The starting design is a nanobody that sits against a helical face of its target, the large ribosomal subunit protein uL29 from Alphaproteobacteria, using mainly its CDR2 and CDR3 loops.

Target sequence: MKVEELKDKNIEQLESSFKELKKEAFNLRFQKANGQLENTSRVKIVRRSVARVMTLIKQKSEKVVER

Starting design: QVQLQESGGGLVQAGGSLTLSCAVSGLIDSLSVVGWFRQAPGKEREFVAAIILVVDMPYYTDSVKGRFTISRDNAKNTVFLQMNSLKPEDTAVYYCAAMKNSGPLKGARPEDFDYWGQGTQVTVSS

Predicted complex (target, then binder):
């Protein structure tokens, strides 16, 4: 899932993305433990995506004021 | 389908501490946010704090930042509000409340929350 797609998501959608990213992070950790991890760059991408999703959730939770 | 039950209210002296609990029963997986409101006599119900469950992220109104801490016990489906450095102005009935669908929490109104507890009285004496 691209980072730019995350910016357009509402809080509920971001929470769903967080759950999916956590599942992928768990699967990558399992693959590494079994010596089957081939795409090590994906680990970094997933970690970065989780951090960005959390930042976006925080930002959107604090944006209640209209103009 | 979801029930919220507060406990832990009581009488405490100014400067003291108190911990409120909110036990969540029913379809807790259907909830996105659990939080606390309070209502002092003659005033409207006001937002205090909430936790976004999936990310375990707290949010506080300005008047309680640094004094109150919201947390959860994943094993017991319980949300806590630790209240420190209590002031007489904190005297109110405290309500646990929950949202099914997340939304912004700054300026959150009672109408934004779908489920409510019965309330627990907190009295801070000078």
């Amino acid at each position: 899932m691209k980072v730019e797609e995350l910016k357009d998501k509402n809080i509920e959608q971001l929470e769903s993305s967080f759950k999916e990213l956590k599942k992928e992070a768990f699967n990558l950790r399992f693959q590494k433990a079994n010596g089957q991890l081939e795409n090590t760059s994906r680990v970094k991408i997933v970690r970065r995506s989780v951090a960005r999703v959390m930042t976006l959730i925080k930002q959107k939770s604090e944006k209640v004021v209209e103009r | 389908q979801v029930q919220l039950q507060e406990s832990g209210g009581g009488l405490v002296q100014a400067g003291g501490s108190l911990t409120l609990s909110c036990a969540v029963s029913g379809l807790i997986d259907s909830l996105s946010v659990v939080g606390w409101f309070r209502q002092a006599p003659g005033k409207e119900r006001e937002f205090v704090a909430a936790i976004i469950l999936v990310v375990d992220m707290p949010y506080y109104t300005d008047s309680v930042k640094g004094r109150f801490t919201i947390s959860r016990d994943n094993a017991k489906n319980t949300v806590f509000l630790q209240m420190n450095s209590l002031k007489p102005e904190d005297t109110a009935v405290y309500y646990c409340a929950a949202m099914k669908n997340s939304g912004p929490l700054k300026g959150a109104r009672p109408e934004d929350f779908d489920y409510w507890g019965q309330g627990t009285q907190v009295t801070v004496s000078s």

Numbering runs sequentially along each chain, without an antibody scheme. In CDR2, Val54, Val55 and Met57 cover a patch formed by the target's Glu15, Phe18, Lys19, Met54, Ile57 and Lys58. CDR3 reaches from the target's Ile11 and Glu12 to Ser61, Glu62 and Val64. All structures and outcomes here are computed predictions, untested by experiment. Every change is to the binder, and each step is compared with the parent sequence, the best design so far.

The first step is Ser102Asp in CDR3, where the serine rests on the target's Ile11 and hydrogen-bonds to Glu15. Against the parent sequence, predicted binding gives a large advantage to the parent. The variant has no reliable placement, plausibly because the new carboxylate is repelled by the target's Glu12 and Glu15.

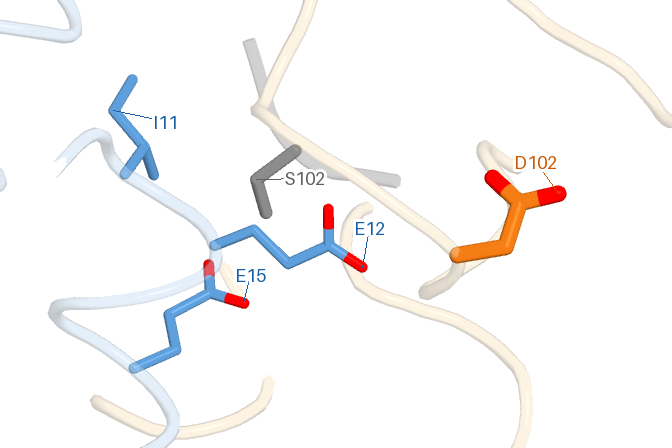
Ser102Asp laid onto the parent's pose near target Ile11, Glu12 and Glu15, with the old side chain gray, the new one orange and target residues blue. Only one of the repeated predictions is pictured each time, with dashes for its possible hydrogen bonds; the description keeps to bonds found in a majority of the models.

The next step combines Tyr59Phe, Asn101His and Pro104Tyr. The tyrosine lies against the target's Glu62, the asparagine against Glu12, and the proline grazes Ile11, Lys60, Ser61 and Lys63. Together they make predicted binding much weaker. No dependable pose emerges, and the effects of a lost hydroxyl and two new aromatic rings cannot be separated.

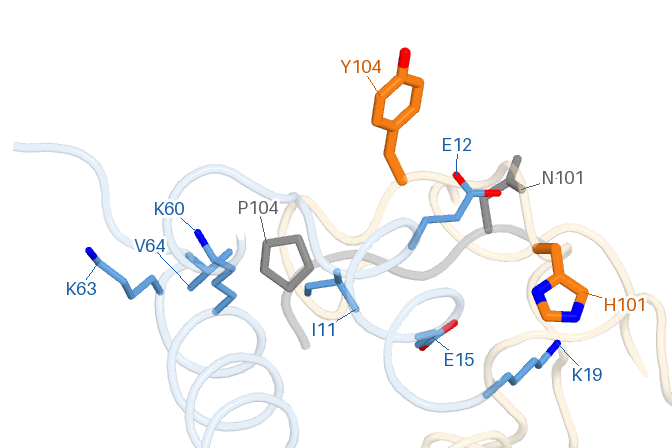
Pro104Tyr and Asn101His on the parent's pose, near target Ile11, Glu12, Glu15, Lys60 and Lys63.

Asp56Gly removes a CDR2 side chain that has no lasting contact with the target. The model says it weakens the interface, leaving the pose uncertain. Contacts do not explain this, though glycine may loosen the loop.

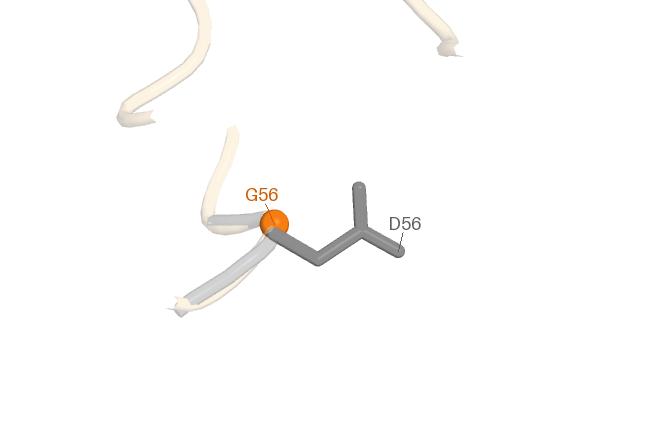
Asp56Gly on the parent's pose, with no target residue close enough to draw.

Val54Leu lengthens a side chain nestled among the target's Glu15, Phe18 and Lys19. The variant is predicted to bind far worse and finds no settled position. The site may suit a short, beta-branched residue and leave little room for an extra carbon.

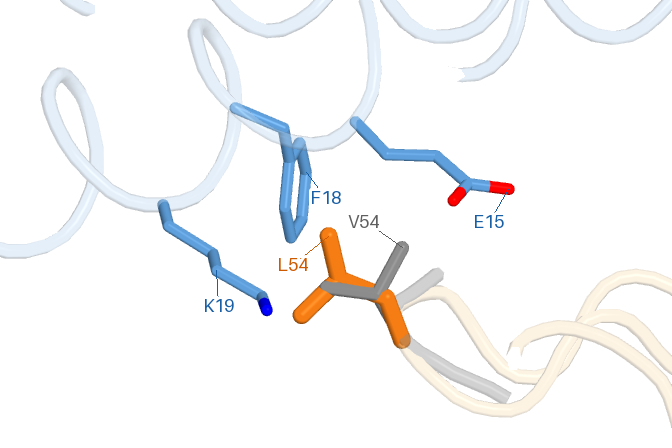
Val54Leu on the parent's pose, beside target Glu15, Phe18 and Lys19.

Ser102Pro returns to the serine beside the target's Ile11 and Glu15. Computed binding strength seems much lower than for the parent sequence, with no trustworthy pose. Proline lacks both the hydroxyl and the backbone NH, and probably constrains the loop unfavorably.

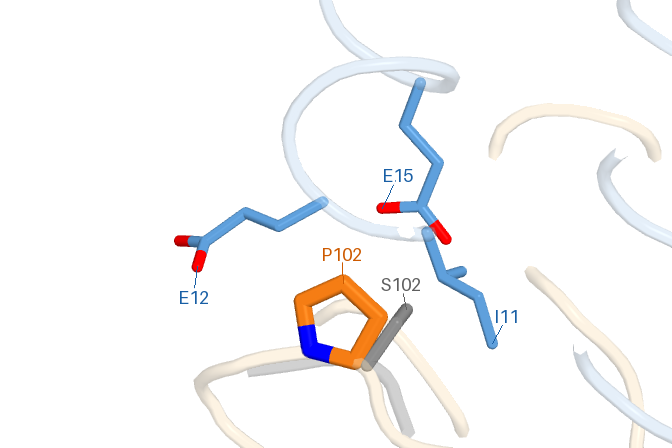
Ser102Pro on the parent's pose, near target Ile11, Glu12 and Glu15.

Asn101Asp, Ser102Gln and Pro104Val alter the CDR3 stretch facing the target's Ile11, Glu12 and Glu15. When they are introduced, modelled binding is weakened. The placement is doubtful; an acid next to the target's Glu12 is one possible cause among the three changes.

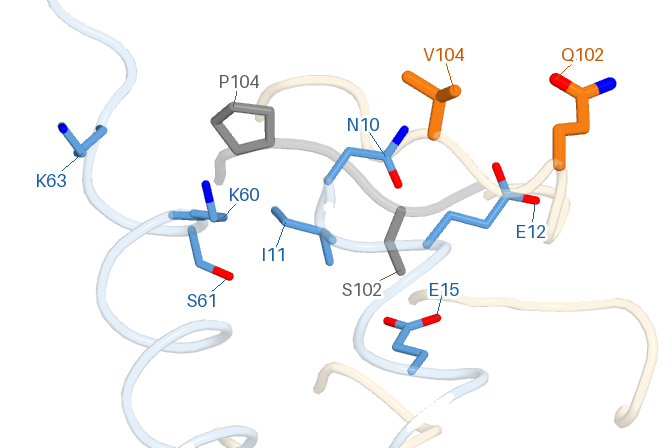
Pro104Val and Ser102Gln on the parent's pose, near target Ile11, Glu12, Glu15, Ser61 and Lys63.

Ile52Trp comes with Ser102Arg and Pro104Gln. The CDR2 isoleucine only brushes the target's Glu15, Ile57 and Ser61, while the other two sit near Ile11. The predicted advantage goes to the parent sequence by a wide margin. The variant cannot be placed reliably, perhaps because three larger side chains crowd the site.

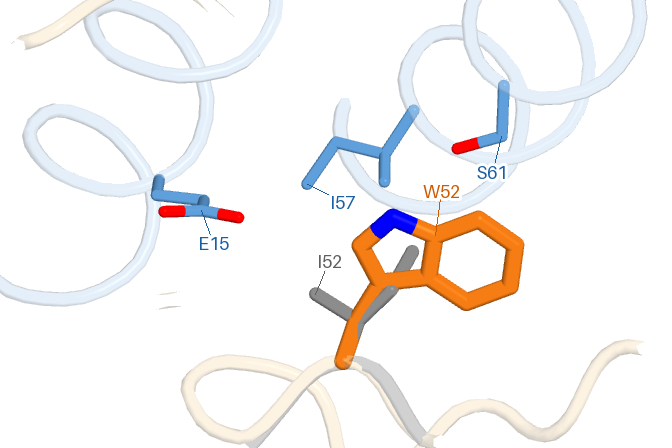
Ile52Trp on the parent's pose, near target Glu15, Ile57 and Ser61.

Ile52Phe, Val55Pro and Met57Arg all fall in CDR2. Besides the lightly engaged isoleucine, they replace the valine on the target's Phe18 and Ile57 and the methionine on Met54 and Lys58. They make computed binding much weaker, and no clear pose remains. Proline could distort the loop, or arginine could be repelled by the target's Lys58.

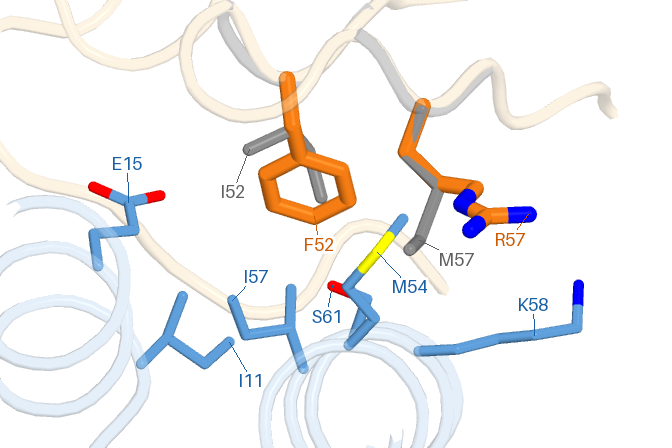
Ile52Phe and Met57Arg on the parent's pose, near target Glu15, Met54, Ile57, Lys58 and Ser61.

The following step makes Ser32Thr in CDR1, and Gly103Ser and Leu105Val in CDR3. The serine skims the target's Glu15, the glycine skims Ile11, and the leucine forms a main-chain hydrogen bond with Ser61. The model says the set weakens the interface. With the pose unresolved, the contacts offer no explanation.

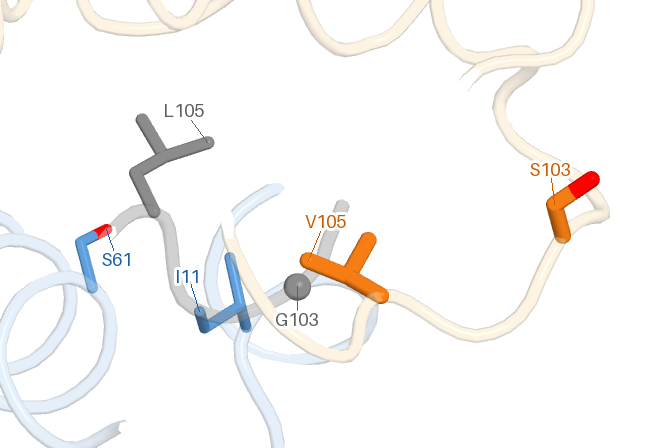
Leu105Val and Gly103Ser on the parent's pose, near target Ile11 and Ser61.

Ser102Ala, Pro104Met and Leu105Gln replace residues running from the target's Ile11 and Glu15 to Ser61. This variant is expected to bind worse and has no convincing placement. Losing the hydroxyl or the proline's rigidity may matter, but neither is isolated here.

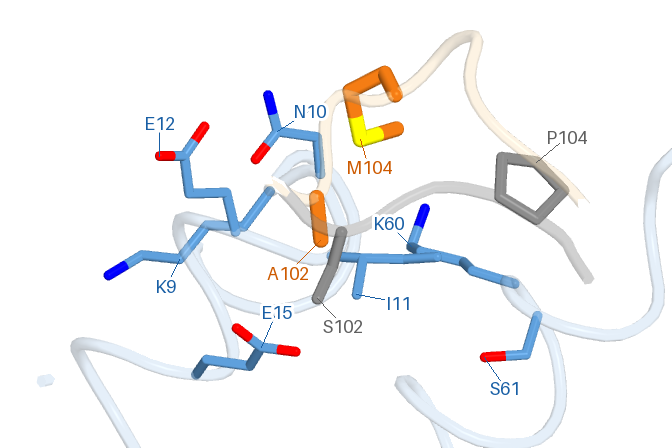
Pro104Met and Ser102Ala on the parent's pose, near target Ile11, Glu12, Glu15, Lys60 and Ser61.

Val55Asp changes the valine lying on the target's Phe18 and Ile57. Predicted binding strength seems lower than for the parent sequence, and the pose is uncertain. A carboxylate on this hydrophobic patch would probably shed water without gaining a polar partner.

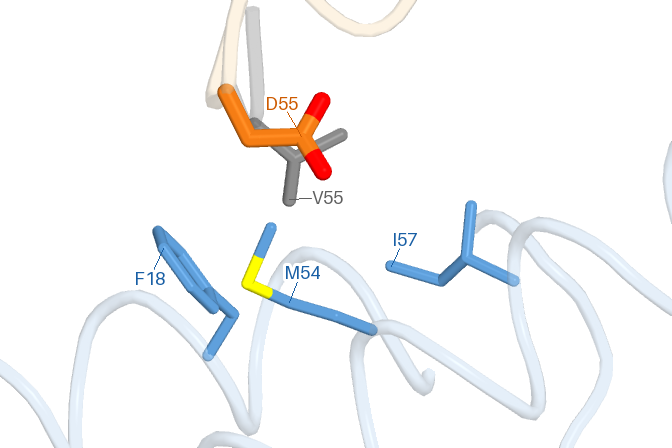
Val55Asp on the parent's pose, facing target Phe18, Met54 and Ile57.

Gly103Arg adds a long, charged side chain where the glycine just reaches the target's Ile11. With it introduced, modelled binding is essentially unchanged. The arginine also only grazes Ile11, while the binder's Pro104 settles against that residue. The side chain probably points toward solvent, and the starting design remains the parent.

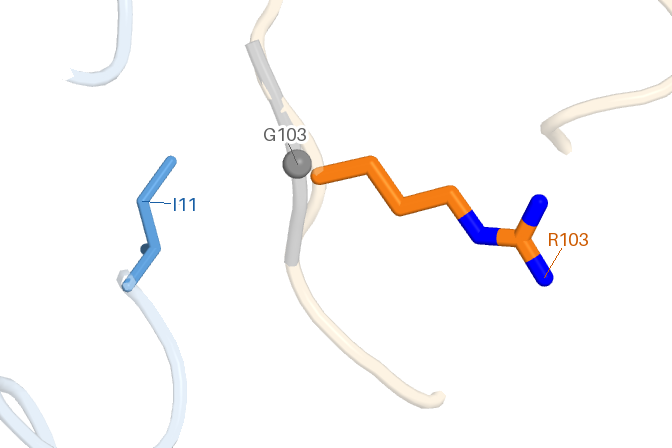
Gly103Arg beside target Ile11.

Asp29Ser, Ile52His and Lys106Arg span all three CDRs. The aspartate has no regular partner and the isoleucine touches lightly, whereas the lysine lies along the target's Glu62 and Val64 and bonds to Ser61 through the main chain. The computed advantage goes to the parent sequence. The variant's placement is unreliable, and no single cause can be picked out.

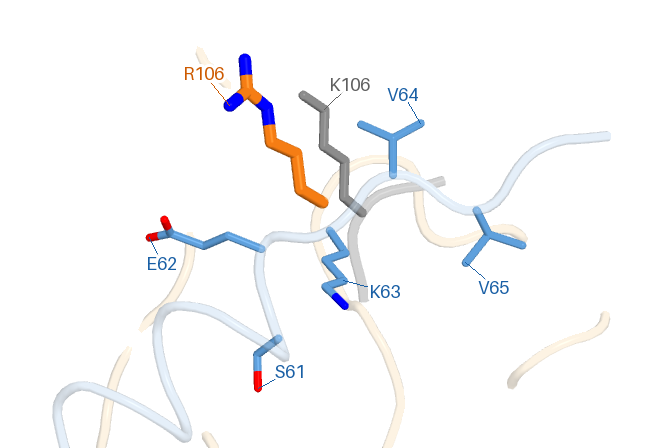
Lys106Arg near target Ser61, Glu62, Lys63, Val64 and Val65.

Ile52Arg changes only the isoleucine that brushes the target's Glu15, Ile57 and Ser61. It makes predicted binding much stronger, and the variant becomes the parent sequence. The arginine lies against the target's Ile11 and hydrogen-bonds to Ser61. The binder's Pro104 gains contact with Lys63, while Asn101, Ser102 and Lys106 lose their packing against Glu12, Ile11 and Val64, respectively. Arginine's reach and polar tip likely let it link two parts of the site. The earlier aromatic replacements have different shapes, but came with other changes and cannot be judged alone.

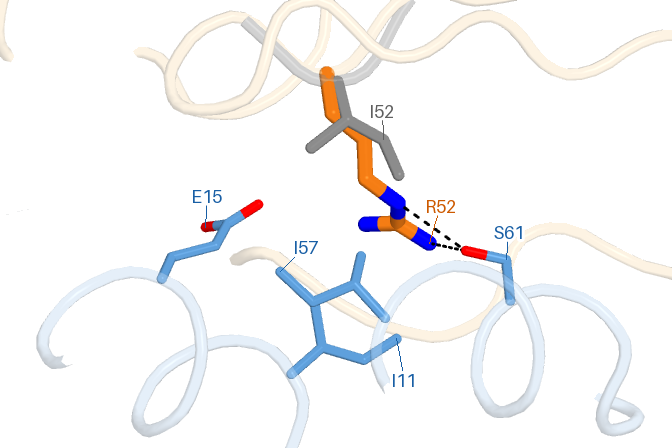
Ile52Arg among target Ile11, Glu15, Ile57 and Ser61.

Arg52Leu, Lys106Trp and Asp112Trp replace that arginine, the lysine beside the target's Ser61 and Glu62, and a CDR3 aspartate that forms a salt bridge with the target's Arg67. The model says they greatly weaken the interface, leaving no credible pose. Removing both a side-chain hydrogen bond and a salt bridge is a plausible cause, as is the added bulk.

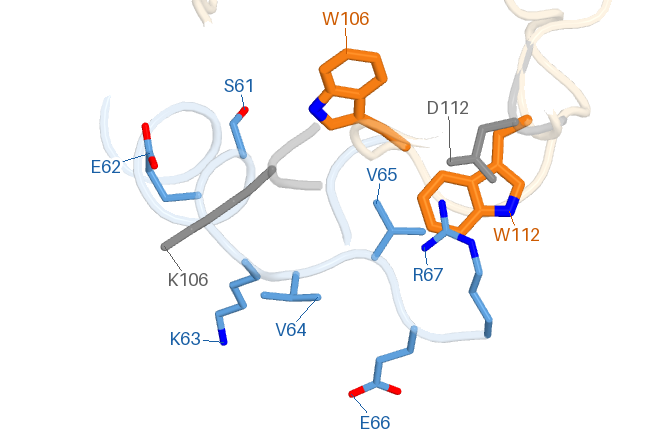
Lys106Trp and Asp112Trp on the parent's pose, along target residues Ser61 to Arg67.

Asp56Gly is now tried with Arg52 present, the aspartate still having no consistent target contact. The variant is predicted to bind about as well and is not carried forward. Glycine makes no regular contact either. Since the same change hurt the starting design, a better-anchored interface may tolerate a looser loop.

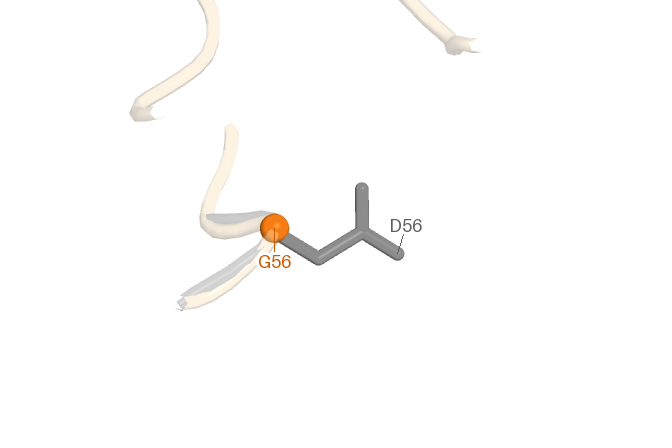
Asp56Gly, with no target residue near enough to show.

Leu105His replaces the residue whose backbone bonds to the target's Ser61. Computed binding strength seems level with the parent sequence, which is retained. The pose shifts, and the histidine rests against the target's Arg67 in place of that bond. The binder's Phe47 and Tyr59 meet Val65 and Ser102 meets Glu12, while Tyr59 leaves Glu62 and Pro104 leaves Lys63 and Val65. These gains and losses appear to cancel.

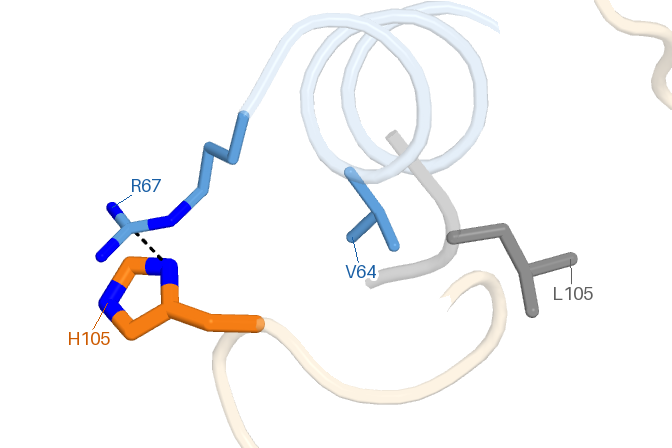
Leu105His near target Val64 and Arg67, with the old binder laid onto the new pose.

Asp29Ser is combined with Met99Arg and Lys106Leu in CDR3. The first two residues have no persistent target contact, while the lysine touches Glu62 and bonds to the backbone of Ser61. When these are introduced, predicted binding is improved, and all three are kept. Ser29 remains unengaged and Arg99 just grazes the target's Val65. Leu106 lies along Glu62, Lys63 and Val64, with main-chain hydrogen bonds to Lys63 and Val65. The binder's Ser102 trades its bond to Glu15 for contact with Glu12, and Pro104 moves from Val65 to Val64. Closer pairing with the target's tail may explain the gain, although no change is isolated.

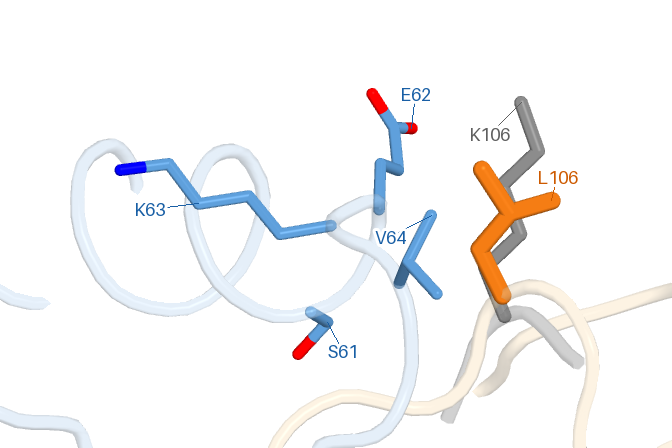
Lys106Leu beside target Ser61, Glu62, Lys63 and Val64.

The best design overall carries Asp29Ser, Ile52Arg, Met99Arg and Lys106Leu. It has a confidently modelled interface and is predicted to bind far better than the start.

Final design: QVQLQESGGGLVQAGGSLTLSCAVSGLISSLSVVGWFRQAPGKEREFVAAIRLVVDMPYYTDSVKGRFTISRDNAKNTVFLQMNSLKPEDTAVYYCAARKNSGPLLGARPEDFDYWGQGTQVTVSS

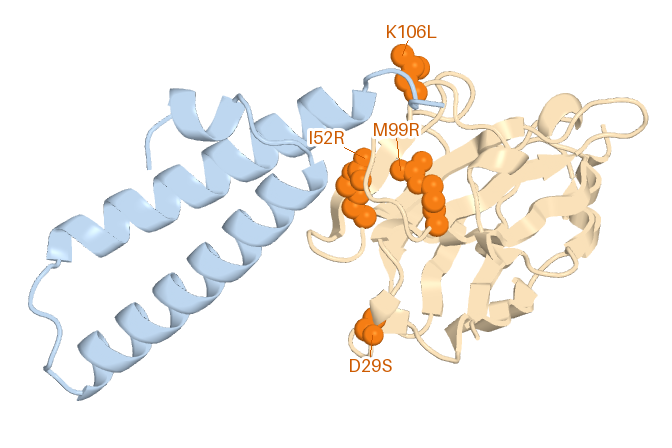
The final complex, with the target pale blue, the binder pale orange and side chains that differ from the start as orange spheres.

For this target, the predictions favor arginine at binder position 52, spanning the target's Ile11 and Ser61, the only single change that yields a gain. They favor compact valines at 54 and 55 over the target's Phe18, with Met57 covering Met54, Ile57 and Lys58, and Tyr59 against Glu62. In CDR3, the favored design keeps a small serine at 102, although its bond to Glu15 appears dispensable. Pro104 and Leu106 lie along the target's tail, the backbone at 105 to 107 supplies hydrogen bonds, and acidic Asp112 pairs with the target's Arg67. Positions 103 and 105 allow some variation, as does 56 once Arg52 is present, without predicted benefit. The predictions argue against aspartate on the hydrophobic patch at 55, the longer leucine at 54, and aspartate or proline at 102.